User: A tryptophan lies on a strand at the heart of this site on a DUF3224 domain-containing protein from Pseudoalteromonas. Facing it is an 89-residue minibinder.

Target: MKLAGIFQVIDWQESDVDLLDNETKITHAIVQQTYKGDLVGTSTVHYLLYYDKEGNAAFNGLEIFKHESNEESTLVIRHEGRFKDGIASSNFSIINCEYNQDMIGKTGSFKSIEGQKSTYLIE

Starting binder: NNSENRLRWIADASIARLYEFGLVDEFEDFIEENGLDLDLEFIEEDGERFAVYTGTVSDVRSLYTFLSRLLSEYDDDFDEYVRFYKAEQ

Folding the sequences together gives this model.
Amino acid sequence: MKLAGIFQVIDWQESDVDLLDNETKITHAIVQQTYKGDLVGTSTVHYLLYYDKEGNAAFNGLEIFKHESNEESTLVIRHEGRFKDGIASSNFSIINCEYNQDMIGKTGSFKSIEGQKSTYLIE
Amino acid sequence: NNSENRLRWIADASIARLYEFGLVDEFEDFIEENGLDLDLEFIEEDGERFAVYTGTVSDVRSLYTFLSRLLSEYDDDFDEYVRFYKAEQ
Repeated sequence: MKLAGIFQVIDWQESDVDLLDNETKITHAIVQQTYKGDLVGTSTVHYLLYYDKEGNAAFNGLEIFKHESNEESTLVIRHEGRFKDGIASSNFSIINCEYNQDMIGKTGSFKSIEGQKSTYLIE
Repeated sequence: NNSENRLRWIADASIARLYEFGLVDEFEDFIEENGLDLDLEFIEEDGERFAVYTGTVSDVRSLYTFLSRLLSEYDDDFDEYVRFYKAEQ
């Protein structure tokens, strides 16, 4: 079962966790997103980001997605990604799914496009 | 401290579109309320004026995210008039 579509980031609240030297830092971001396509709903993502001095980042995160039609139908997603030269991307896995055990362990990816949107694919 | 280490990022947005949709006050309030440390300048490209905000990647991404959400409520092609990119050194 392949699932594809677009999500848009609608809120990005980021706080410094550790200010390192040479303008490198670790931050925590709380991110709100809306999904369209094969998944329709909203999600909250918690990212931990390490920024290098060029402003690029390595990040990981945990996302809770809720279907618009039934907010009890949730996915928990674990991300590992990069932000490089303005482009964010992630390889992720579904680590829990309340409505379909066969989703657990499936992997996917997203890649950002203009407008604080990203294309996603779950295979 | 190496002042040259502060890498700058840019979010820019069409002033005409922000004004057309009545959003200028709202986005200015967002910058002030969130304490974003941004330098503002105006440029003109192809007869259109842009507000150009420069700052750290975190501050600029916060503004870009807000503008993208706000403009998306008015026009599906909103990404044609709000951009986010790394400043040249």

Model: That is target W12, which meets R61 and T65 of the binder's third helix. Every structure and change in binding here is predicted, not measured.

User: Binder loop residue N5 rests against target E23. How would binding shift with N5S?

Model: It would likely weaken. No reliable bound structure emerges, so contacts cannot explain why.

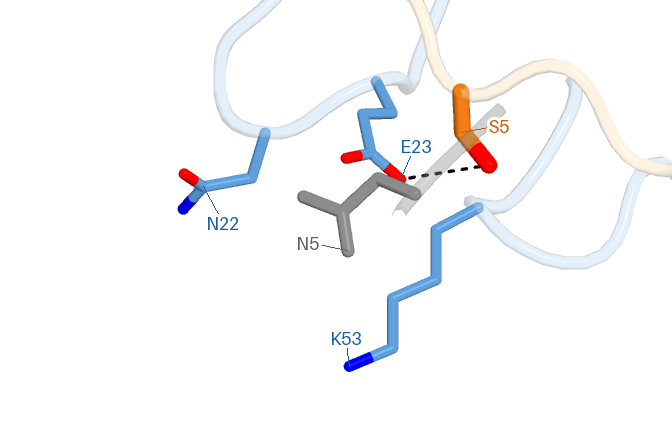
N5S near target N22, E23 and K53, with the old side chain gray, the new one orange and target residues blue. Dashes in these pictures mark polar contacts in a single prediction; the description keeps to bonds found in a majority of the models.

User: Binder R69, in helix 3, touches target I10 and hydrogen-bonds to its backbone. Is binding preserved, improved or reduced following R69W?

Model: Reduced, in the prediction, and the binder's placement is uncertain. A rigid indole may be unable to reach that backbone as arginine does.

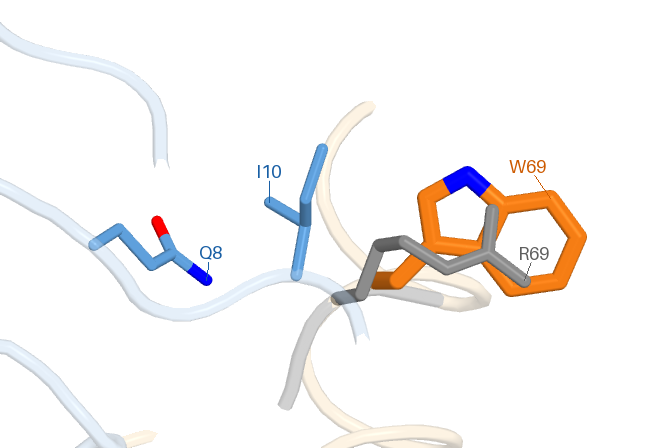
R69W overlaid on the earlier pose, beside target Q8 and I10.

User: Binder S58, also in helix 3, hydrogen-bonds to target K25. Would S58Y outcompete the working design, still the starting sequence?

Model: No, it is expected to lose. Its contacts are unresolved, but a large ring may crowd a spot that suits a small hydroxyl.

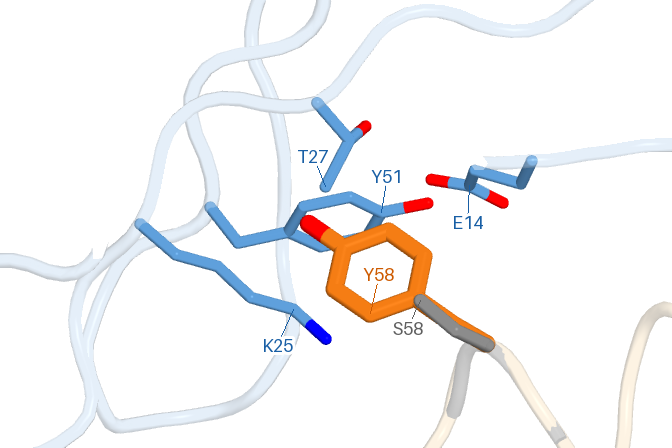
S58Y overlaid on the earlier pose, among target E14, K25, T27 and Y51.

User: On that helix, Y64 contacts target G115 and Q116 and bonds to their backbones, while binder T65 lies along target V9 to W12 and bonds to Q116. True or false: Y64S+T65R would boost affinity.

Model: False; predicted affinity goes down, with no dependable pose. Arginine may be too bulky against the strand, but the two effects cannot be separated.

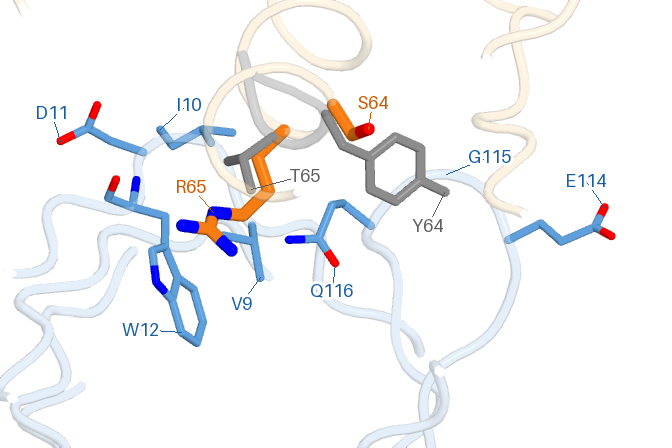
Y64S+T65R overlaid on the earlier pose, with target V9 to W12 and E114 to Q116.

User: Hypothetically, would S58R, replacing the serine bonded to target K25, make binding worse or better?

Model: Worse, as modelled. The geometry is uncertain, though arginine would bring positive charge near that lysine. With tyrosine also losing, size may be the shared problem.

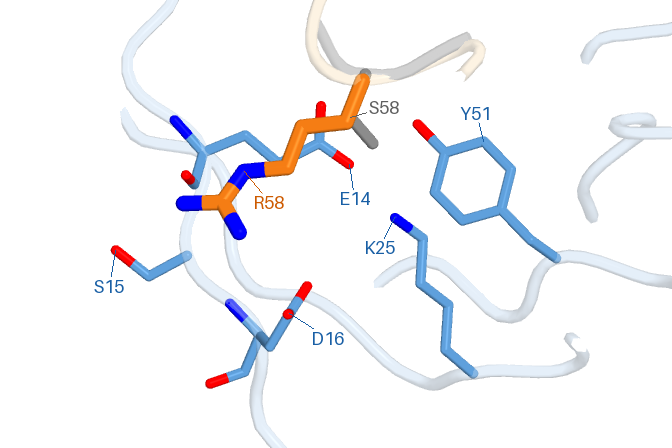
S58R overlaid on the earlier pose, near target E14, D16, K25 and Y51.

User: How would binding shift if R69M replaced the arginine that holds target I10?

Model: It would probably weaken. No trustworthy pose results, but methionine's side chain cannot donate a hydrogen bond, which may matter.

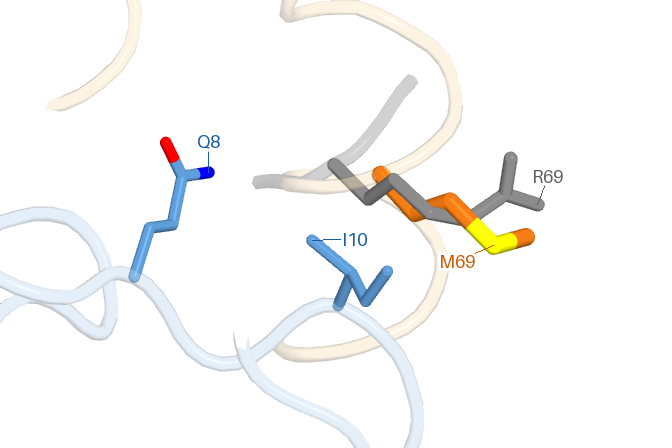
R69M overlaid on the earlier pose, beside target Q8 and I10.

User: Binder loop residue F78 leans on target G115 and K117. Does F78D preserve, improve or reduce binding?

Model: It reduces predicted binding and leaves the docking unclear. A possible attraction to the lysine apparently cannot replace the ring's packing.

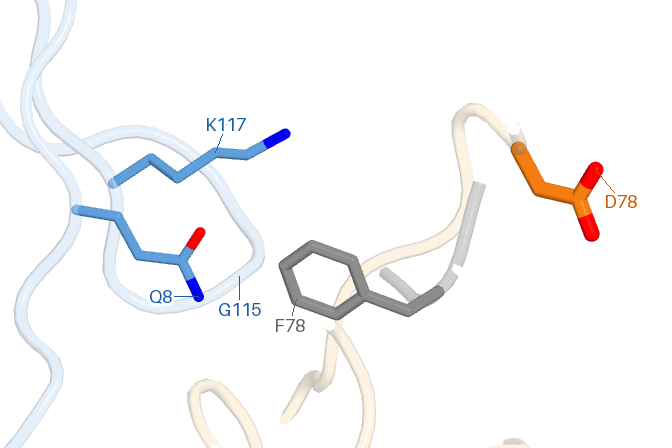
F78D overlaid on the earlier pose, with target Q8, G115 and K117.

User: Binder N34, in helix 2, only grazes target Q13. Would N34R outcompete the working design?

Model: Yes, the prediction says it would. R34 forms a salt bridge with target D11 and lies against Q13, so reach and complementary charge probably help. Binder R6 also pairs with target E23, which binder N5 releases. N34R is carried forward.

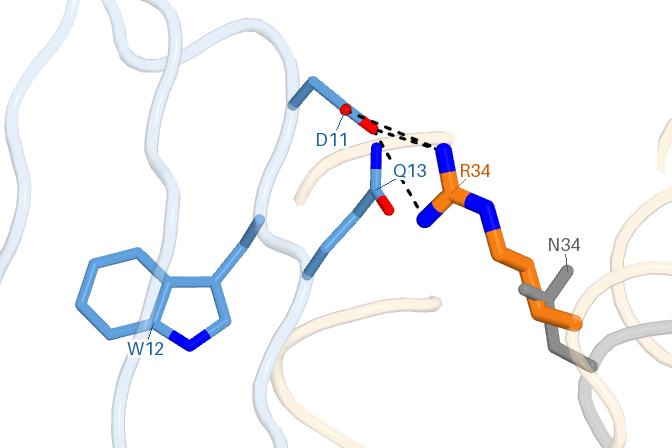
N34R beside target D11, W12 and Q13.

User: Binder T65 covers target V9 to W12 and hydrogen-bonds to Q116. True or false: adding T65I would boost affinity.

Model: False; computed affinity falls sharply, and no credible pose remains. Isoleucine is larger and lacks the hydroxyl, and either difference could spoil a close fit.

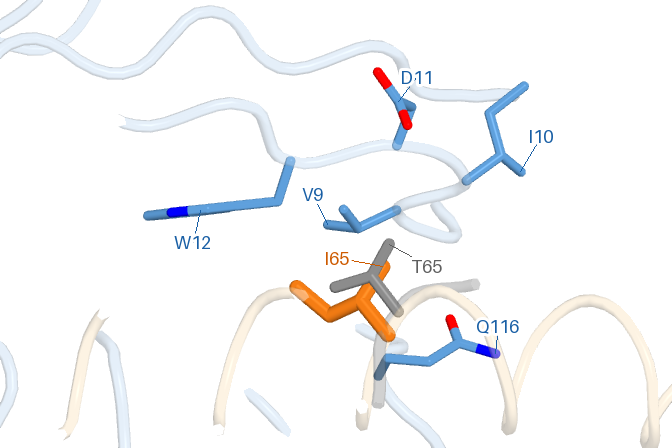
T65I against target V9 to W12 and Q116.

User: Binder S68, in helix 3, now just brushes target Q8, G115 and Q116. Would S68I make binding worse or better?

Model: Worse, by prediction. I68 reaches target G115, but binder Y64 and F78 stop packing there, and binder D79 leaves target E114. The added bulk seems to displace its neighbours.

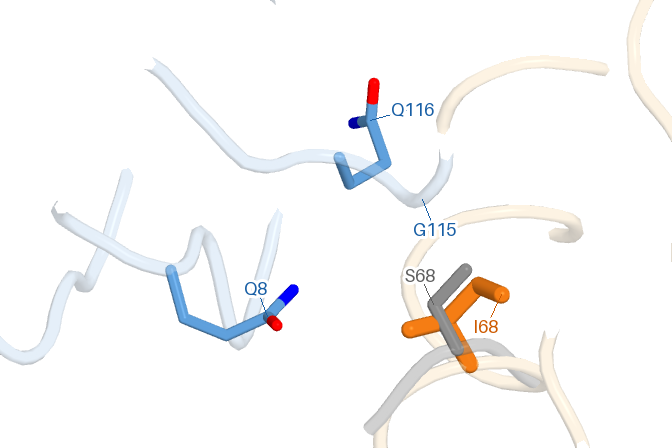
S68I near target Q8, G115 and Q116.

User: W9, on the binder's first strand, sits against target F83 and G86. How would binding shift with W9F?

Model: It is predicted to weaken greatly. The complex is too uncertain to read, but the smaller ring may cover this patch poorly.

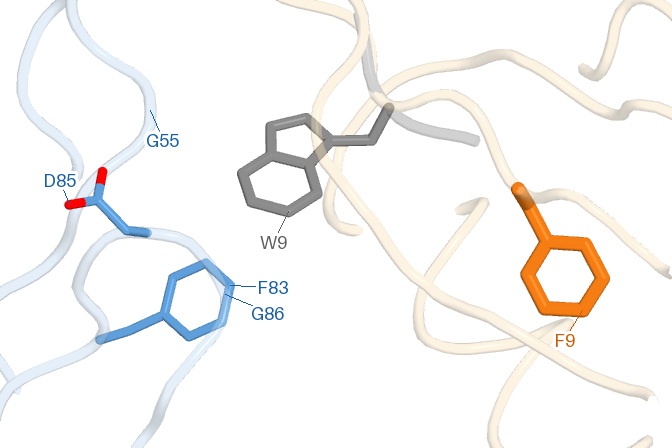
W9F overlaid on the earlier pose, with target G55, F83, D85 and G86.

User: With N34R present, binder R69 simply rests on target I10. Is binding preserved, improved or reduced following R69M here?

Model: Reduced again, as computed. M69 still touches target I10, while binder W9 gains contact with target D85 and binder S68 with target G115. These contacts do not explain the loss.

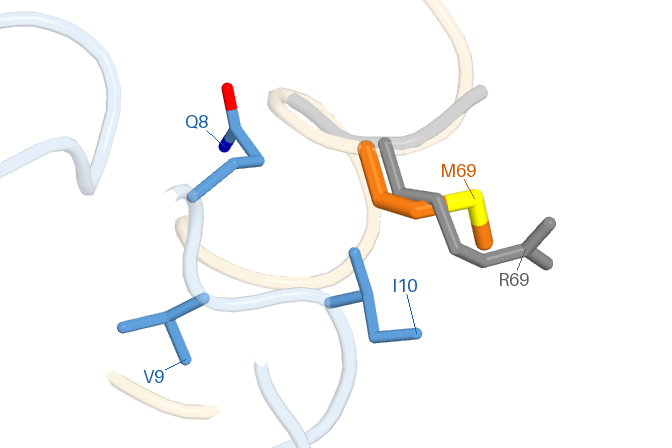
R69M beside target Q8, V9 and I10.

User: Binder Y64 covers target G115 and Q116, bonding to the glycine's backbone. Would Y64T outcompete the working design?

Model: No, it is predicted to lose. T64 keeps only target Q116, and binder R6 parts from target E23. Those losses seem to outweigh a new bond from binder R34 to the target W12 backbone and contact between binder S68 and target Q116.

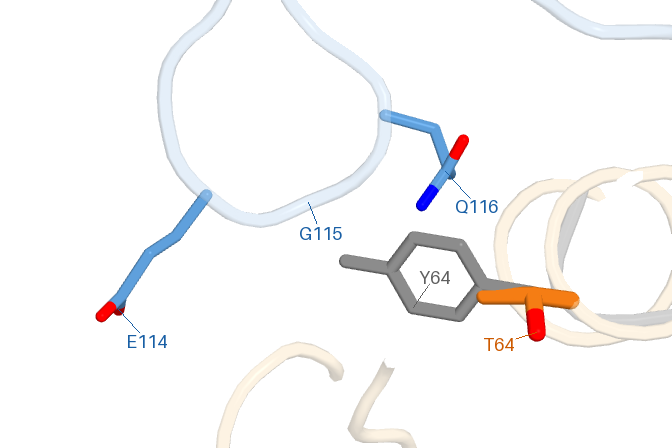
Y64T beside target E114, G115 and Q116.

User: Binder loop residue E4 skims target N22 and E23. True or false: E4S would boost affinity.

Model: False; predicted affinity stays about level. S4 makes no lasting contact, and binder R6 loses its salt bridge to target E23, suggesting this edge contributes little. The working design keeps E4.

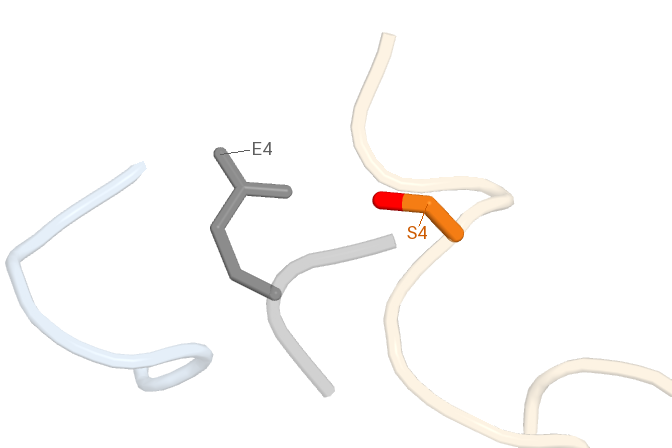
E4S with the old binder overlaid on the new pose and no target residue close enough to draw.

User: Binder L7, in the same loop, touches target E54. Hypothetically, would L7A make binding worse or better?

Model: Better, in the model. A7 keeps that contact and makes a backbone-to-backbone hydrogen bond with target K53. Binder W9 bonds to the target E54 backbone, binder V57 meets target G55, and binder D79 pairs with target K117, though binder R6 loses its salt bridge. A smaller side chain probably lets the loop settle closer. L7A joins N34R.

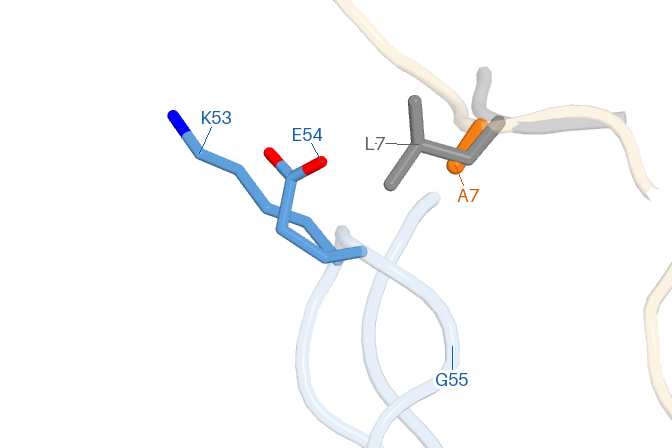
L7A beside target K53, E54 and G55.

User: How would binding shift if the binder took on F78Y, at the ring lying against target G115 and K117?

Model: It is expected to strengthen. Y78 stays on target G115 and hydrogen-bonds to its backbone, which glycine leaves accessible. That bond plausibly outweighs the lost ring contact and salt bridge at target K117. Binder D79 also sits less close to the like charge of target E114, and binder T65 gains packing against target Q116. F78Y is kept.

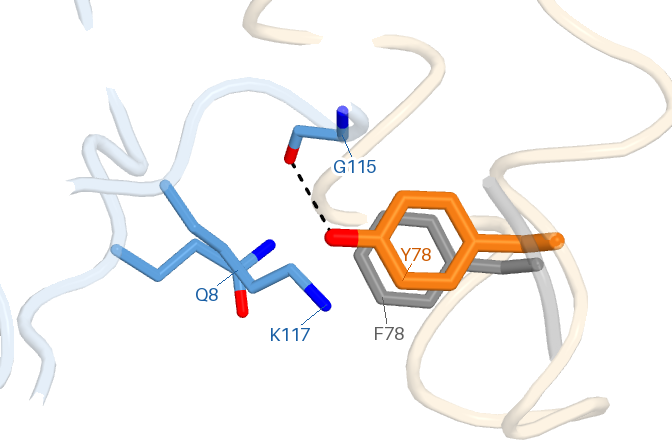
F78Y near target Q8, G115 and K117.

User: Binder T65 still lines target V9 to W12 and bonds to Q116, and binder R69 touches target I10. Is binding preserved, improved or reduced following T65V+R69M?

Model: Greatly reduced, by prediction. Both positions keep their packing, but the bond to target Q116 disappears, and binder Y64 loses its backbone bonds and its contact with target G115. Valine is shaped like threonine, which points to the missing hydroxyl, although R69M loses on its own and may share the blame.

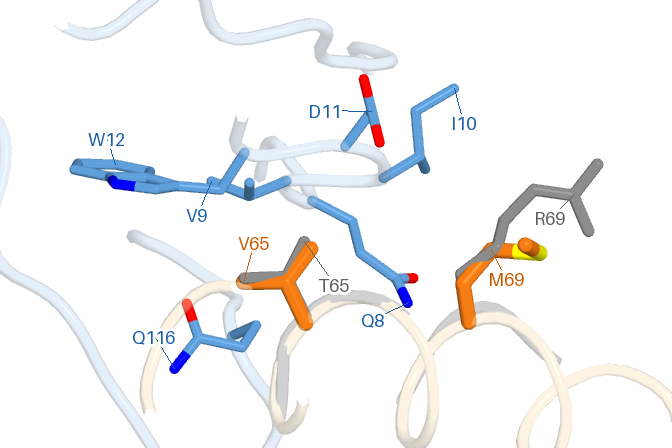
T65V+R69M along target Q8 to W12 and Q116.

User: Binder loop residue D79 rests against target E114. Would D79P outcompete the working design?

Model: Plausibly not; they look evenly matched in the prediction. P79 touches target E114 and G115, so the acid appears dispensable, but the working design retains D79.

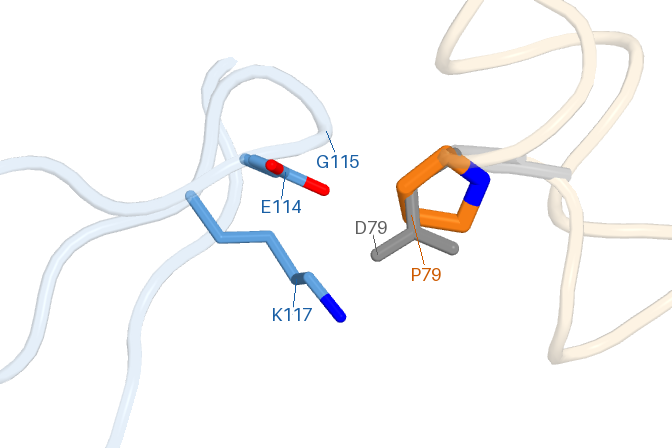
D79P near target E114, G115 and K117.

User: Binder F27, in helix 2, has no stable target contact, while binder Y64 covers target G115 and Q116 and bonds to both backbones. True or false: F27V+Y64S would boost affinity.

Model: True, predicted affinity goes up, and both are kept. V27 stays off the target, while S64 touches and hydrogen-bonds to target Q116. Binder S68 also meets that glutamine as binder T65 lets go of it, and binder Y78 and D79 regain target K117. The helices may settle differently, but neither mutation is tested alone, so neither earns the credit.

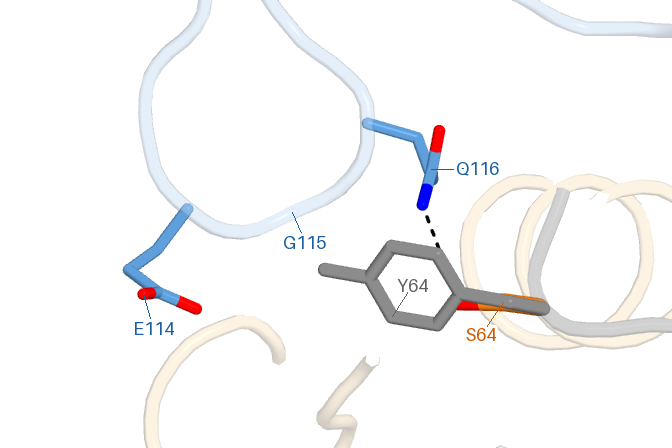
Y64S beside target E114, G115 and Q116.

User: Which variant ranks best overall?

Model: L7A+F27V+N34R+Y64S+F78Y, which is predicted to bind far better than the start, with a confidently modelled interface.

Final binder: NNSENRARWIADASIARLYEFGLVDEVEDFIEERGLDLDLEFIEEDGERFAVYTGTVSDVRSLSTFLSRLLSEYDDDYDEYVRFYKAEQ

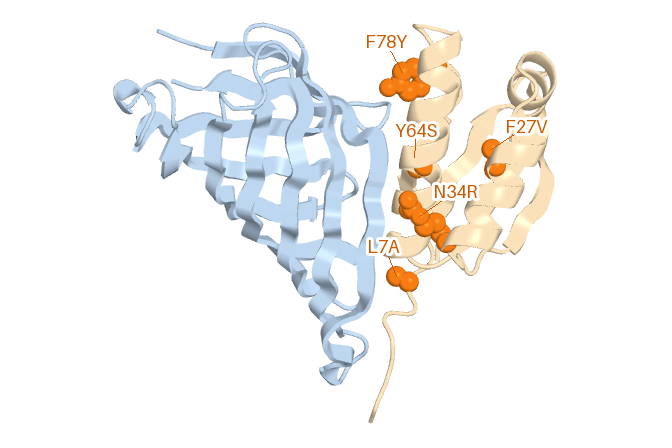
The whole final complex, with the target pale blue, the binder pale orange and side chains that differ from the start as orange spheres.

User: What does this target want from a binder?

Model: The predictions favor covering target F83 with binder W9, V57 and F84, and laying helix 3 across target W12, where binder R61 also pairs with target E14. Of these binder residues only W9 is varied, and phenylalanine is a poor substitute. Along the helix they favor small S58 and S68, arginine at 69 and especially threonine at 65. That threonine's bond to target Q116 is absent from the final design, so its small, polar shape may matter more than that one bond.

Around this core, they favor binder R34 reaching target D11, a small alanine at binder position 7, and binder Y78 bonding to the target G115 backbone. Serine at binder position 64 is favored only in the company of F27V. They disfavor bulk at binder positions 58 and 68, purely hydrophobic replacements at 65, methionine or tryptophan at 69, and an acid in place of the ring at 78.